# Mutating a minibinder against YjbR

The target was the YjbR protein from Actinomycetes.

Target sequence: MITADDVRRVAMALPRTEEKIVRDRVTFRVGRIVYIGISPDETSMGFAFPKEERPALIAAEPEKFHMPRPSDERYNWVRVWLGAIDETEMRELVEDAWRMVVPKRLHSLPGRHATP

Starting minibinder: MKVLKKLFSFVEKYMEKRGERLLKMRDELKNAKSYEEFKINLMELVFRFVRYLHSKGQKEEVFKIIDMMLEEFKNDKELYEFFKLLKKIYESAQ

Structure prediction before any mutation:
């Protein structure tokens, strides 16, 4: 099961990411823009994701992804159950969320030196 | 099924080195144990692949894939409505 520490390890390796605790929620942000937020009970992770594509994501995998709170529906945001994903998917979700909040010139940095 | 062969050919063409997760999804789709599992795995694979193609500026290929799915699954209401949703999403993103 993916933990908050697993998410932290991946997020903190990404350029310009800072961790901030907001009312017992672990969040990761670039500047003032939060792109990852972990629920207080650490069962669910919110991540930046295009809201126009959100209905398709949830429709394709409704046991994995779920809507954010009503107050957050207007934002590019969706949530995933951490117990429903593995390391590979968690890394892709975190990295893609980060790409939404940084300039395009940084997008190729994750995984750039994966081979000798 | 011929549509799956075409879909898998597109996936392999565009997802050479970075597509390990999509190749895993392709394998899960091939090994689905029921039609309901097949439908879920198909929606997941197609959505993630067209999303990838869109991110790479391959707009014509996005609609080619979606239209293939719409034609093949026109008699499955759930799949047809899902692929119509995808088409609407990416038409609006242009």
């Amino acid at each position: 099961m993916i933990t908050a520490d697993d998410v932290r390890r991946v997020a903190m390796a990404l350029p310009r990411t800072e961790e901030k605790i907001v009312r017992d929620r672990v969040t990761f942000r670039v500047g003032r823009i939060v792109y990852i937020g972990i629920s207080p009970d650490e069962t669910s992770m919110g991540f930046a994701f295009p809201k126009e594509e959100r209905p398709a994501l949830i429709a394709a995998e409704p046991e994995k992804f779920h809507m954010p709170r009503p107050s957050d529906e207007r934002y590019n945001w969706v949530r995933v159950w951490l117990g429903a994903i593995d390391e590979t998917e968690m890394r892709e979700l975190v990295e893609d969320a980060w790409r939404m909040v940084v300039p395009k010139r940084l997008h190729s940095l994750p995984g750039r030196h994966a081979t000798p | 099924m011929k549509v799956l062969k075409k879909l898998f050919s597109f996936v392999e063409k565009y997802m050479e080195k970075r597509g390990e997760r999509l190749l895993k999804m392709r394998d899960e789709l091939k090994n689905a144990k029921s039609y309901e599992e097949f439908k879920i795995n198909l929606m997941e694979l197609v959505f993630r692949f067209v999303r990838y193609l869109h991110s790479k500026g391959q707009k014509e290929e996005v609609f080619k894939i979606i239209d293939m799915m719409l034609e093949e699954f026109k008699n499955d209401k759930e799949l047809y409505e899902f692929f119509k949703l995808l088409k609407k999403i990416y038409e609006s993103a242009q």

Plausible as they may seem, the structures and binding effects described here were all computed, and none was measured.

## R21K+R48D

The first candidate changed two binder arginines. Arg21, on helix 2, lay against the target's Glu89 and Glu92 in salt bridges, while Arg48, on helix 3, paired with the target's Glu61 and Glu89.

The candidate ranked far lower than the starting design, which remained the incumbent, and it could not be placed reliably on the target. Aspartate among glutamates probably caused repulsion, but the shorter reach of lysine may also have mattered.

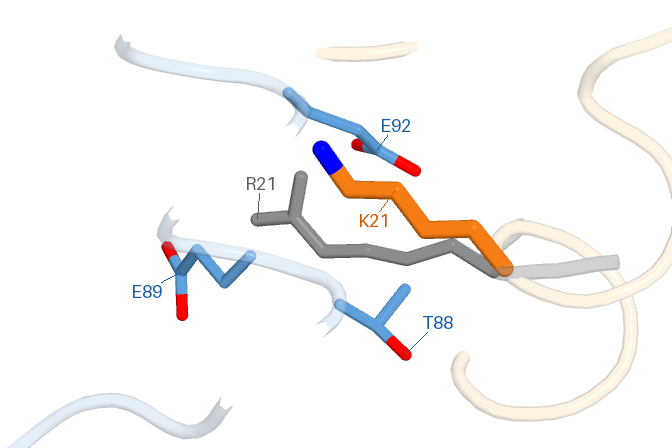
R21K overlaid on the incumbent's pose by target Thr88, Glu89 and Glu92, with the old side chain gray, the new one orange and target residues blue. In every panel, a dashed line is a polar contact in that particular model; a bond that most other predictions lack is treated as absent in the text.

## L85V

Leu85, on binder helix 5, rested against the target's Pro55 and Ala56. With valine there, the modelled interaction got much weaker, and no dependable binding arrangement emerged. Valine is shorter and less suited to helices, so it may have failed to cover this nonpolar patch.

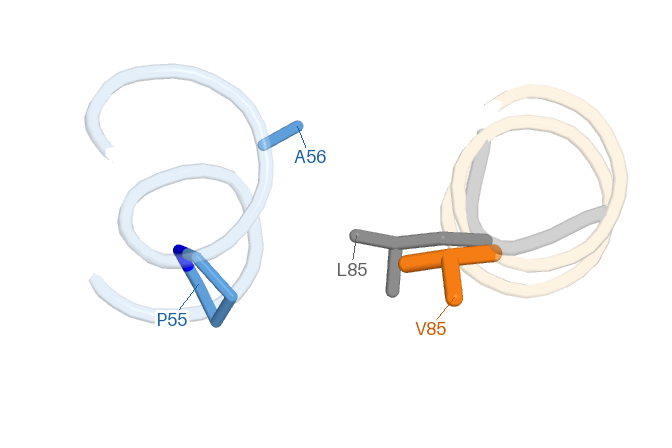
L85V overlaid on the incumbent's pose, beside target Pro55 and Ala56.

## Y90F

Further along helix 5, the binder's Tyr90 leaned on the target's Glu53 and hydrogen-bonded to it. Phenylalanine made a poorer predicted binder, whose position on the target was uncertain. Since the mutation removed only a hydroxyl, losing that hydrogen bond was the likeliest cause.

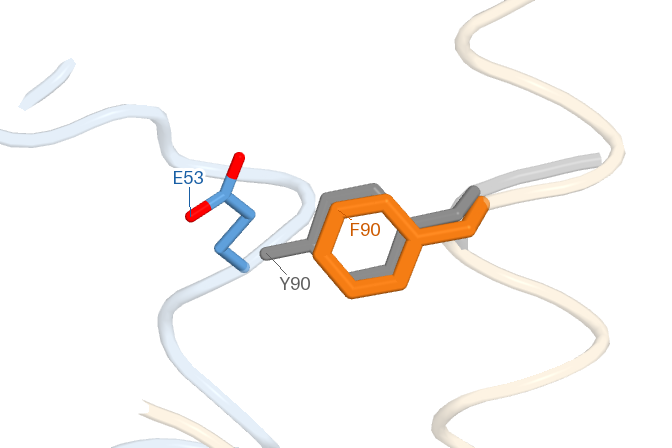
Y90F next to the target's Glu53.

## R48H

This candidate replaced only binder Arg48, the partner of the target's Glu61 and Glu89. The modelled interface improved, and the candidate became the incumbent.

His48 hydrogen-bonded to Glu61. Elsewhere, binder Arg18 gained a salt bridge to target Asp96, and binder Arg21 reached target Thr88. A compact polar side chain may have let helix 2 settle more closely, outweighing the salt bridges given up.

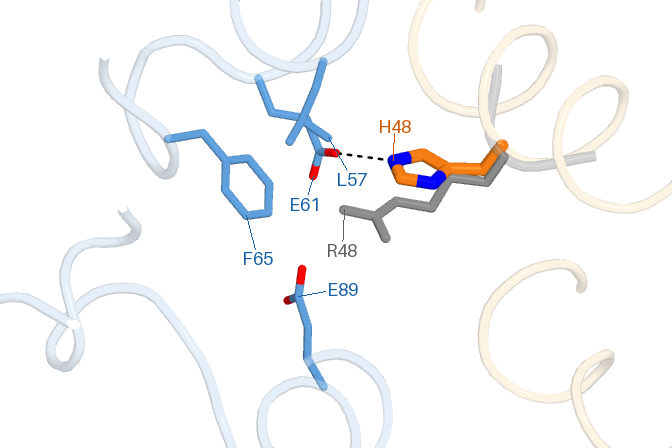
R48H among the target's Leu57, Glu61, Phe65 and Glu89.

## I40R

Ile40, on binder helix 3, only grazed the target's Ala60. The arginine version ranked higher and was carried forward. Arg40 made the same marginal contact, so the contacts did not explain the gain. Extra positive charge may simply have suited this acidic face of the target.

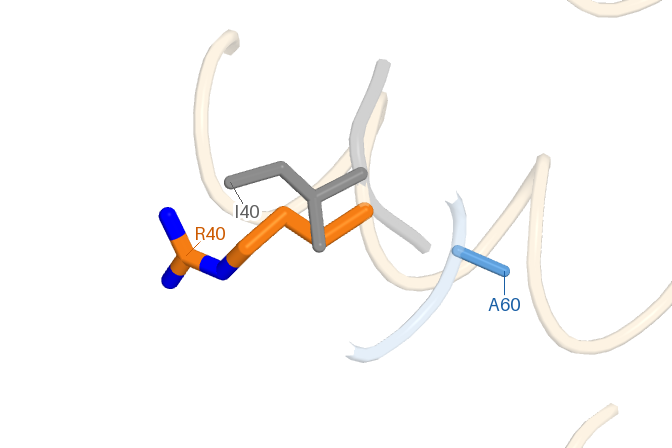
I40R near the target's Ala60.

## R51N

The binder's Arg51, also on helix 3, lay across the target's Phe49 and Glu53 and formed a salt bridge with the latter. Asparagine gave a far poorer predicted binder with no trustworthy placement. Short and neutral, it probably supplied neither the reach nor the charge of arginine.

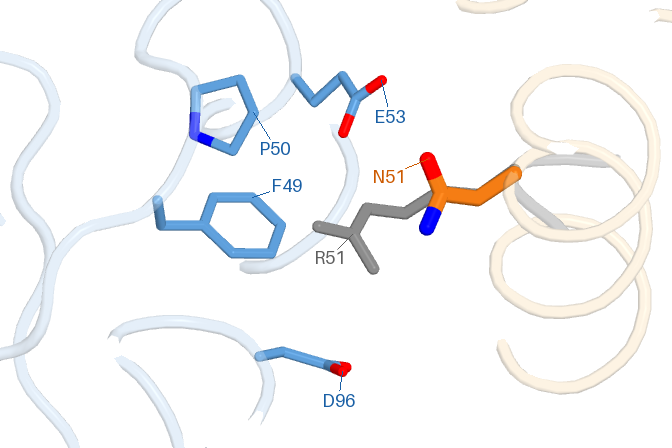
R51N overlaid on the incumbent's pose, with target Phe49, Pro50, Glu53 and Asp96.

## R21Q+I89Y

Binder Arg21 touched the target's Thr88 and paired with its Glu89 and Glu92, despite sitting near its positive Lys64. Ile89, on binder helix 5, rested on target Glu52 and Glu53.

With both replaced, the modelled interface deteriorated sharply, leaving the new contacts unclear. Lost charge pairing at position 21 or crowding by the tyrosine ring could have been responsible.

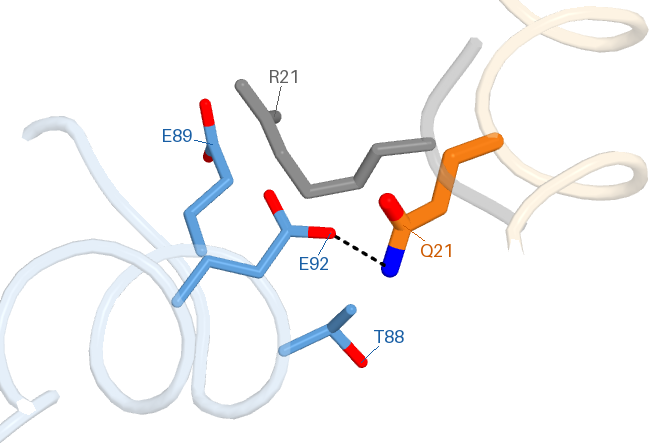
R21Q beside the target's Thr88, Glu89 and Glu92.

## E16D+A93K

Neither Glu16, in a binder loop, nor Ala93, on binder helix 5, had a consistent contact with the target. The modelled interaction got stronger, and both mutations joined the incumbent.

Asp16 still had no lasting contact, but Lys93 lay against target Glu53 in a salt bridge. Binder Arg51 gained a bridge to target Asp96 as binder Arg18 lost its own, and the binder's Phe47 and Arg51 stopped pressing on Glu53, although Arg51 kept its charge pairing there. The lysine seemed the likelier contributor, but neither mutation was tested alone.

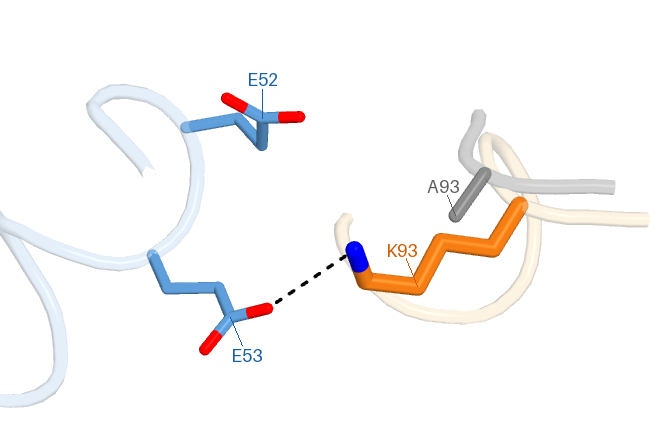
A93K with the target's Glu52 and Glu53.

## E44H

Glu44, on binder helix 3, pressed against the target's Glu61, bringing negative charges together. Histidine in its place ranked lower.

His44 kept the contact and hydrogen-bonded to Glu61. Binder Arg18 also regained target Asp96, and binder Arg21 was no longer close to target Lys64. These changes looked favorable, so the contacts left the result unexplained.

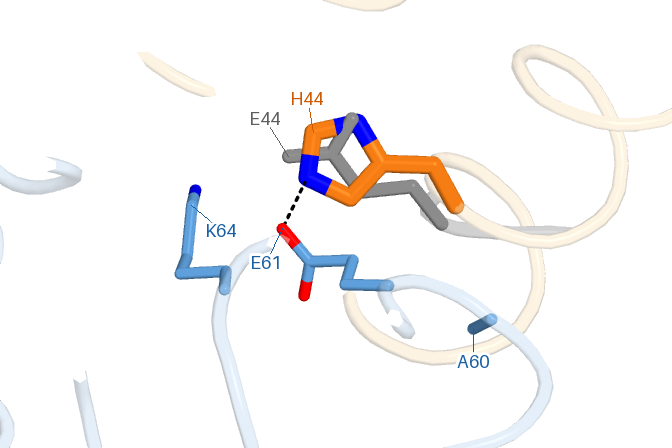
E44H near the target's Ala60, Glu61 and Lys64.

## M43Y

The neighboring binder residue, Met43, sat on the target's Ala60. Tyrosine produced a much poorer predicted binder. It still touched Ala60, and binder Phe47 now did too, so no lost contact accounted for the drop. Possibly a rigid ring fitted this spot less comfortably than a flexible aliphatic chain.

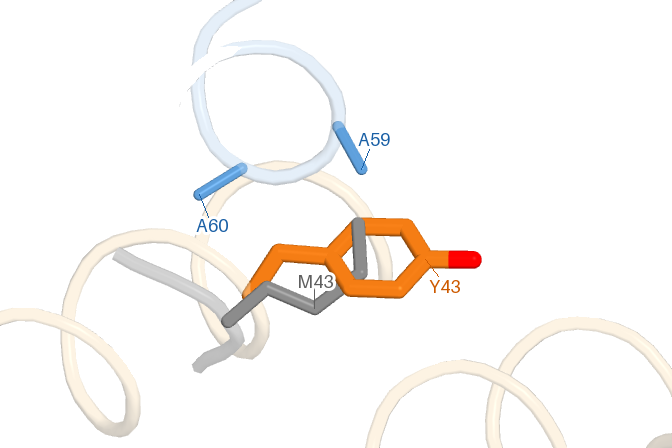
M43Y against the target's Ala59 and Ala60.

## R51M

In the incumbent, binder Arg51 touched target Phe49 and bridged to target Glu53 and Asp96. The modelled interaction became far weaker with methionine, and the complex had no reliable geometry. Methionine retains much of arginine's length, which suggested that the missing charge was part of the problem.

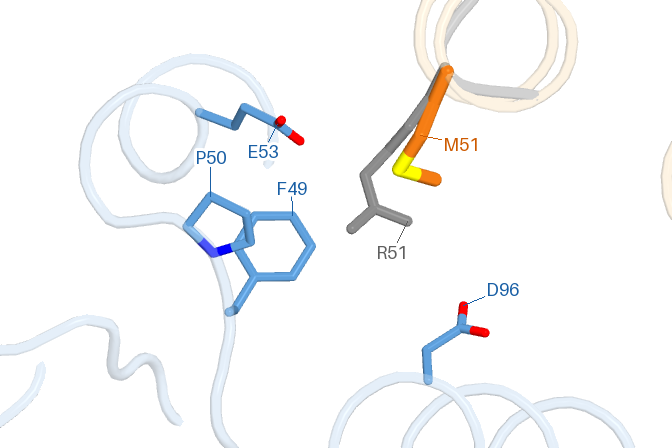
R51M overlaid on the incumbent's pose, near target Phe49, Pro50, Glu53 and Asp96.

## E44K

Binder Glu44 still faced the like-charged Glu61 of the target. Reversing its charge gave a better predicted binder and a new incumbent.

Lys44 lay along Glu61 and formed a salt bridge with it, although target Lys64 was close by. Binder Arg18 recovered its bridge to target Asp96, and binder Met43 extended to target Ala59. Turning repulsion into attraction probably helped, and a full positive charge may have offered something that the mostly neutral histidine could not.

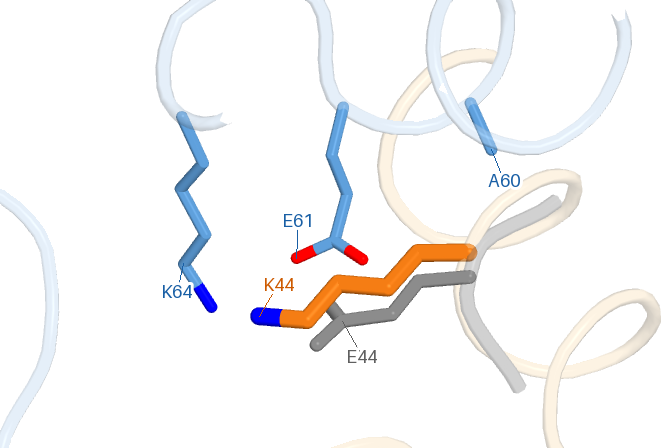
E44K among the target's Ala60, Glu61 and Lys64.

## L23K

Leu23, on binder helix 2, made no regular contact with the target. The lysine candidate ranked about level with the incumbent and was not kept. Lys23 did not engage the target either, suggesting that added positive charge was not useful everywhere.

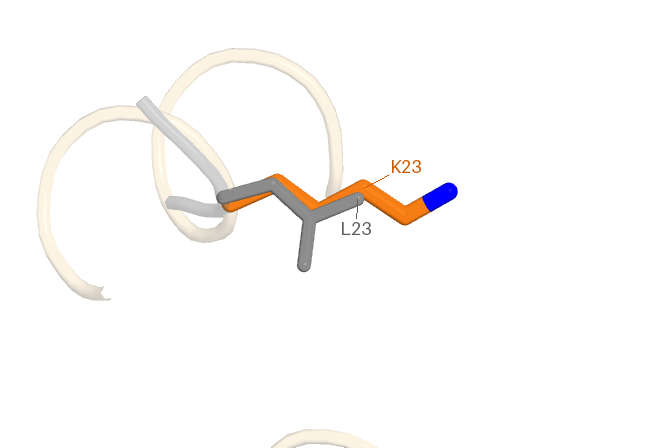
L23K, with no target residue near enough to draw.

## I89K

The binder's Ile89 rested against the target's Glu52 and Glu53. With lysine there, the modelled interface deteriorated greatly.

Lys89 kept those contacts and added a salt bridge to Glu53. However, binder Lys93 no longer lay against that glutamate, and binder Arg21 lost touch with target Thr88. The new lysine may have competed for an acid already served by the binder's Arg51 and Lys93.

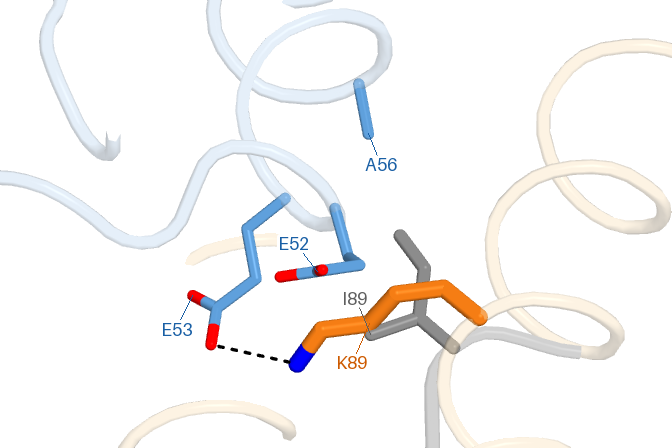
I89K beside the target's Glu52, Glu53 and Ala56.

## R51V+I89H

This candidate replaced binder Arg51, which engaged target Phe49, Glu53 and Asp96, along with binder Ile89, which touched target Glu52 and Glu53. It ranked far lower, and its binding arrangement was unresolved. Valine cannot form salt bridges and histidine is more polar than isoleucine, so either mutation could have done the damage.

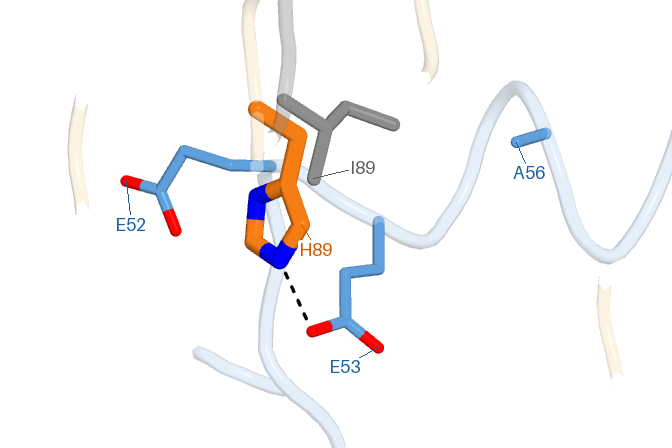
I89H near the target's Glu52, Glu53 and Ala56.

## I89R

Next, arginine took the place of binder Ile89 against the target's Glu52 and Glu53. The modelled interaction got much weaker.

Like lysine, Arg89 touched these glutamates and bridged to Glu53, while binder Lys93 lost its close fit there. The repeated pattern suggested that another long, positive side chain crowded the site, even though it found a partner of its own.

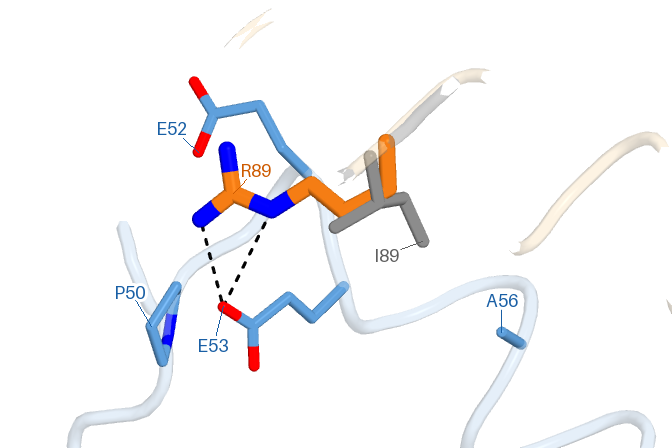
I89R with the target's Pro50, Glu52, Glu53 and Ala56.

## R51L

Binder Arg51, lying on target Phe49 and paired with target Glu53 and Asp96, was changed to leucine. The result was a poorer predicted binder.

Leu51 held on to Phe49 without the salt bridges. The binder's Phe47 and Tyr90 regained contact with Glu53, the tyrosine with a hydrogen bond, and binder Arg21 moved clear of target Lys64. These adjustments may explain why leucine cost less than methionine or asparagine had against their own incumbents.

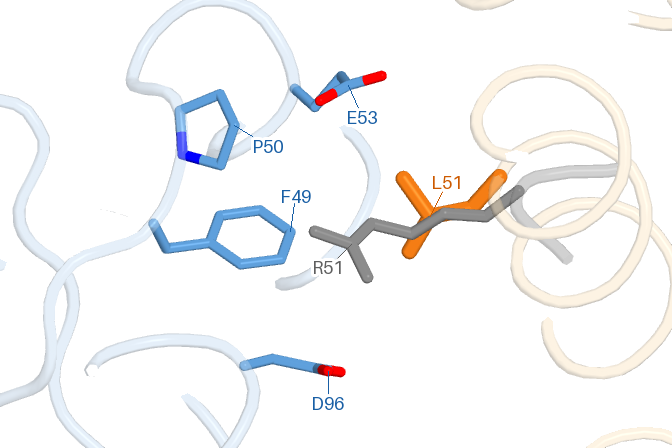
R51L among the target's Phe49, Pro50, Glu53 and Asp96.

## L85Y

Binder Leu85 covered the target's Pro55 and Ala56. Tyrosine left the modelled interaction essentially unchanged, so leucine stayed.

Tyr85 covered the same patch and hydrogen-bonded to the backbone of target Glu52. Binder Phe47 reached target Phe49, while binder Lys93 stopped resting on target Glu53. Gains and losses may have cancelled, and the position appeared to tolerate a larger residue better than the smaller valine.

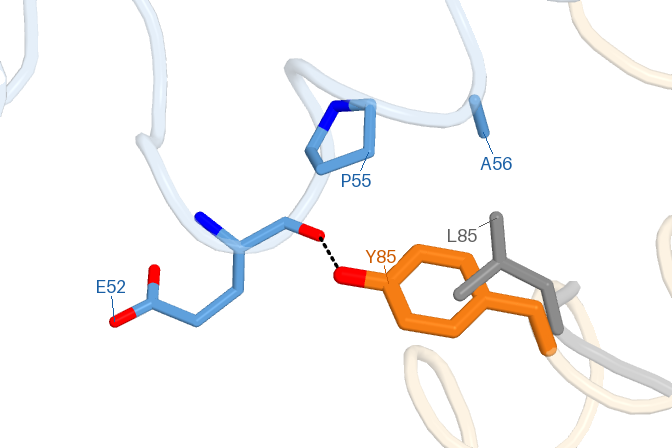
L85Y beside the target's Glu52, Pro55 and Ala56.

## M43L

Binder Met43 spanned the target's Ala59 and Ala60. The leucine candidate ranked about the same, and the incumbent was retained. Leu43 touched only Ala60, suggesting that the Ala59 contact was dispensable and that a medium-sized aliphatic residue sufficed.

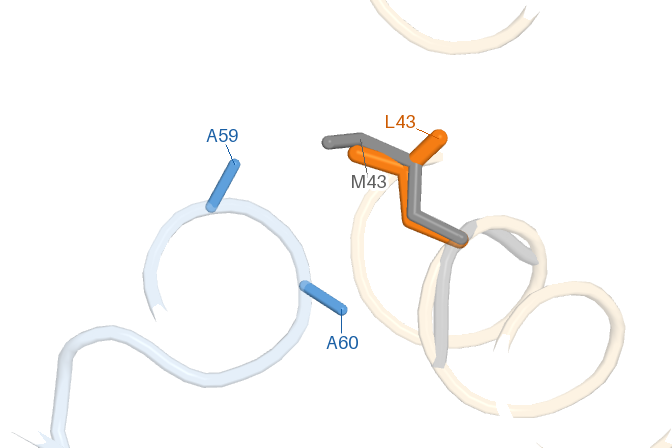
M43L next to the target's Ala59 and Ala60.

## The final design: E16D+I40R+E44K+R48H+A93K

The best design overall was the incumbent established by E44K. It was a far better predicted binder than the start, and its interface was modelled with confidence.

Final sequence: MKVLKKLFSFVEKYMDKRGERLLKMRDELKNAKSYEEFKRNLMKLVFHFVRYLHSKGQKEEVFKIIDMMLEEFKNDKELYEFFKLLKKIYESKQ

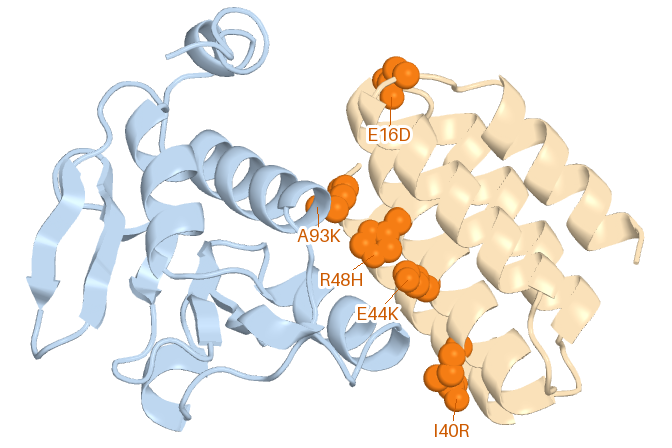
The final complex, with the target pale blue, the binder pale orange and side chains that differ from the start as orange spheres.

## What YjbR wants from a binder

The predictions favored a nonpolar center over the target's Pro55, Ala56, Leu57, Ala59 and Ala60, supplied by the binder's Met43, Phe47, Phe82 and Leu85. Position 43 accepted methionine or leucine but not tyrosine, and position 85 accepted leucine or tyrosine but not valine. The phenylalanines were never varied.

Around that center, they favored well-placed partners for the target's acids. Binder Lys44 and His48 suited target Glu61, and arginine was the best residue tried at binder position 51, where it met target Phe49, Glu53 and Asp96. Binder Arg18 paired with target Asp96, binder Arg21 with target Glu89 and Glu92, and binder Lys93 with target Glu53, although none was tested alone. Arginine was also preferred at the binder's peripheral position 40, as was tyrosine over phenylalanine at 90 in the starting design.

The predictions argued against uncharged replacements at binder position 51, histidine at 44 and, less certainly, an acid at 48. At position 89 they favored keeping isoleucine: lysine and arginine each formed a salt bridge there, yet both made the modelled interaction far weaker.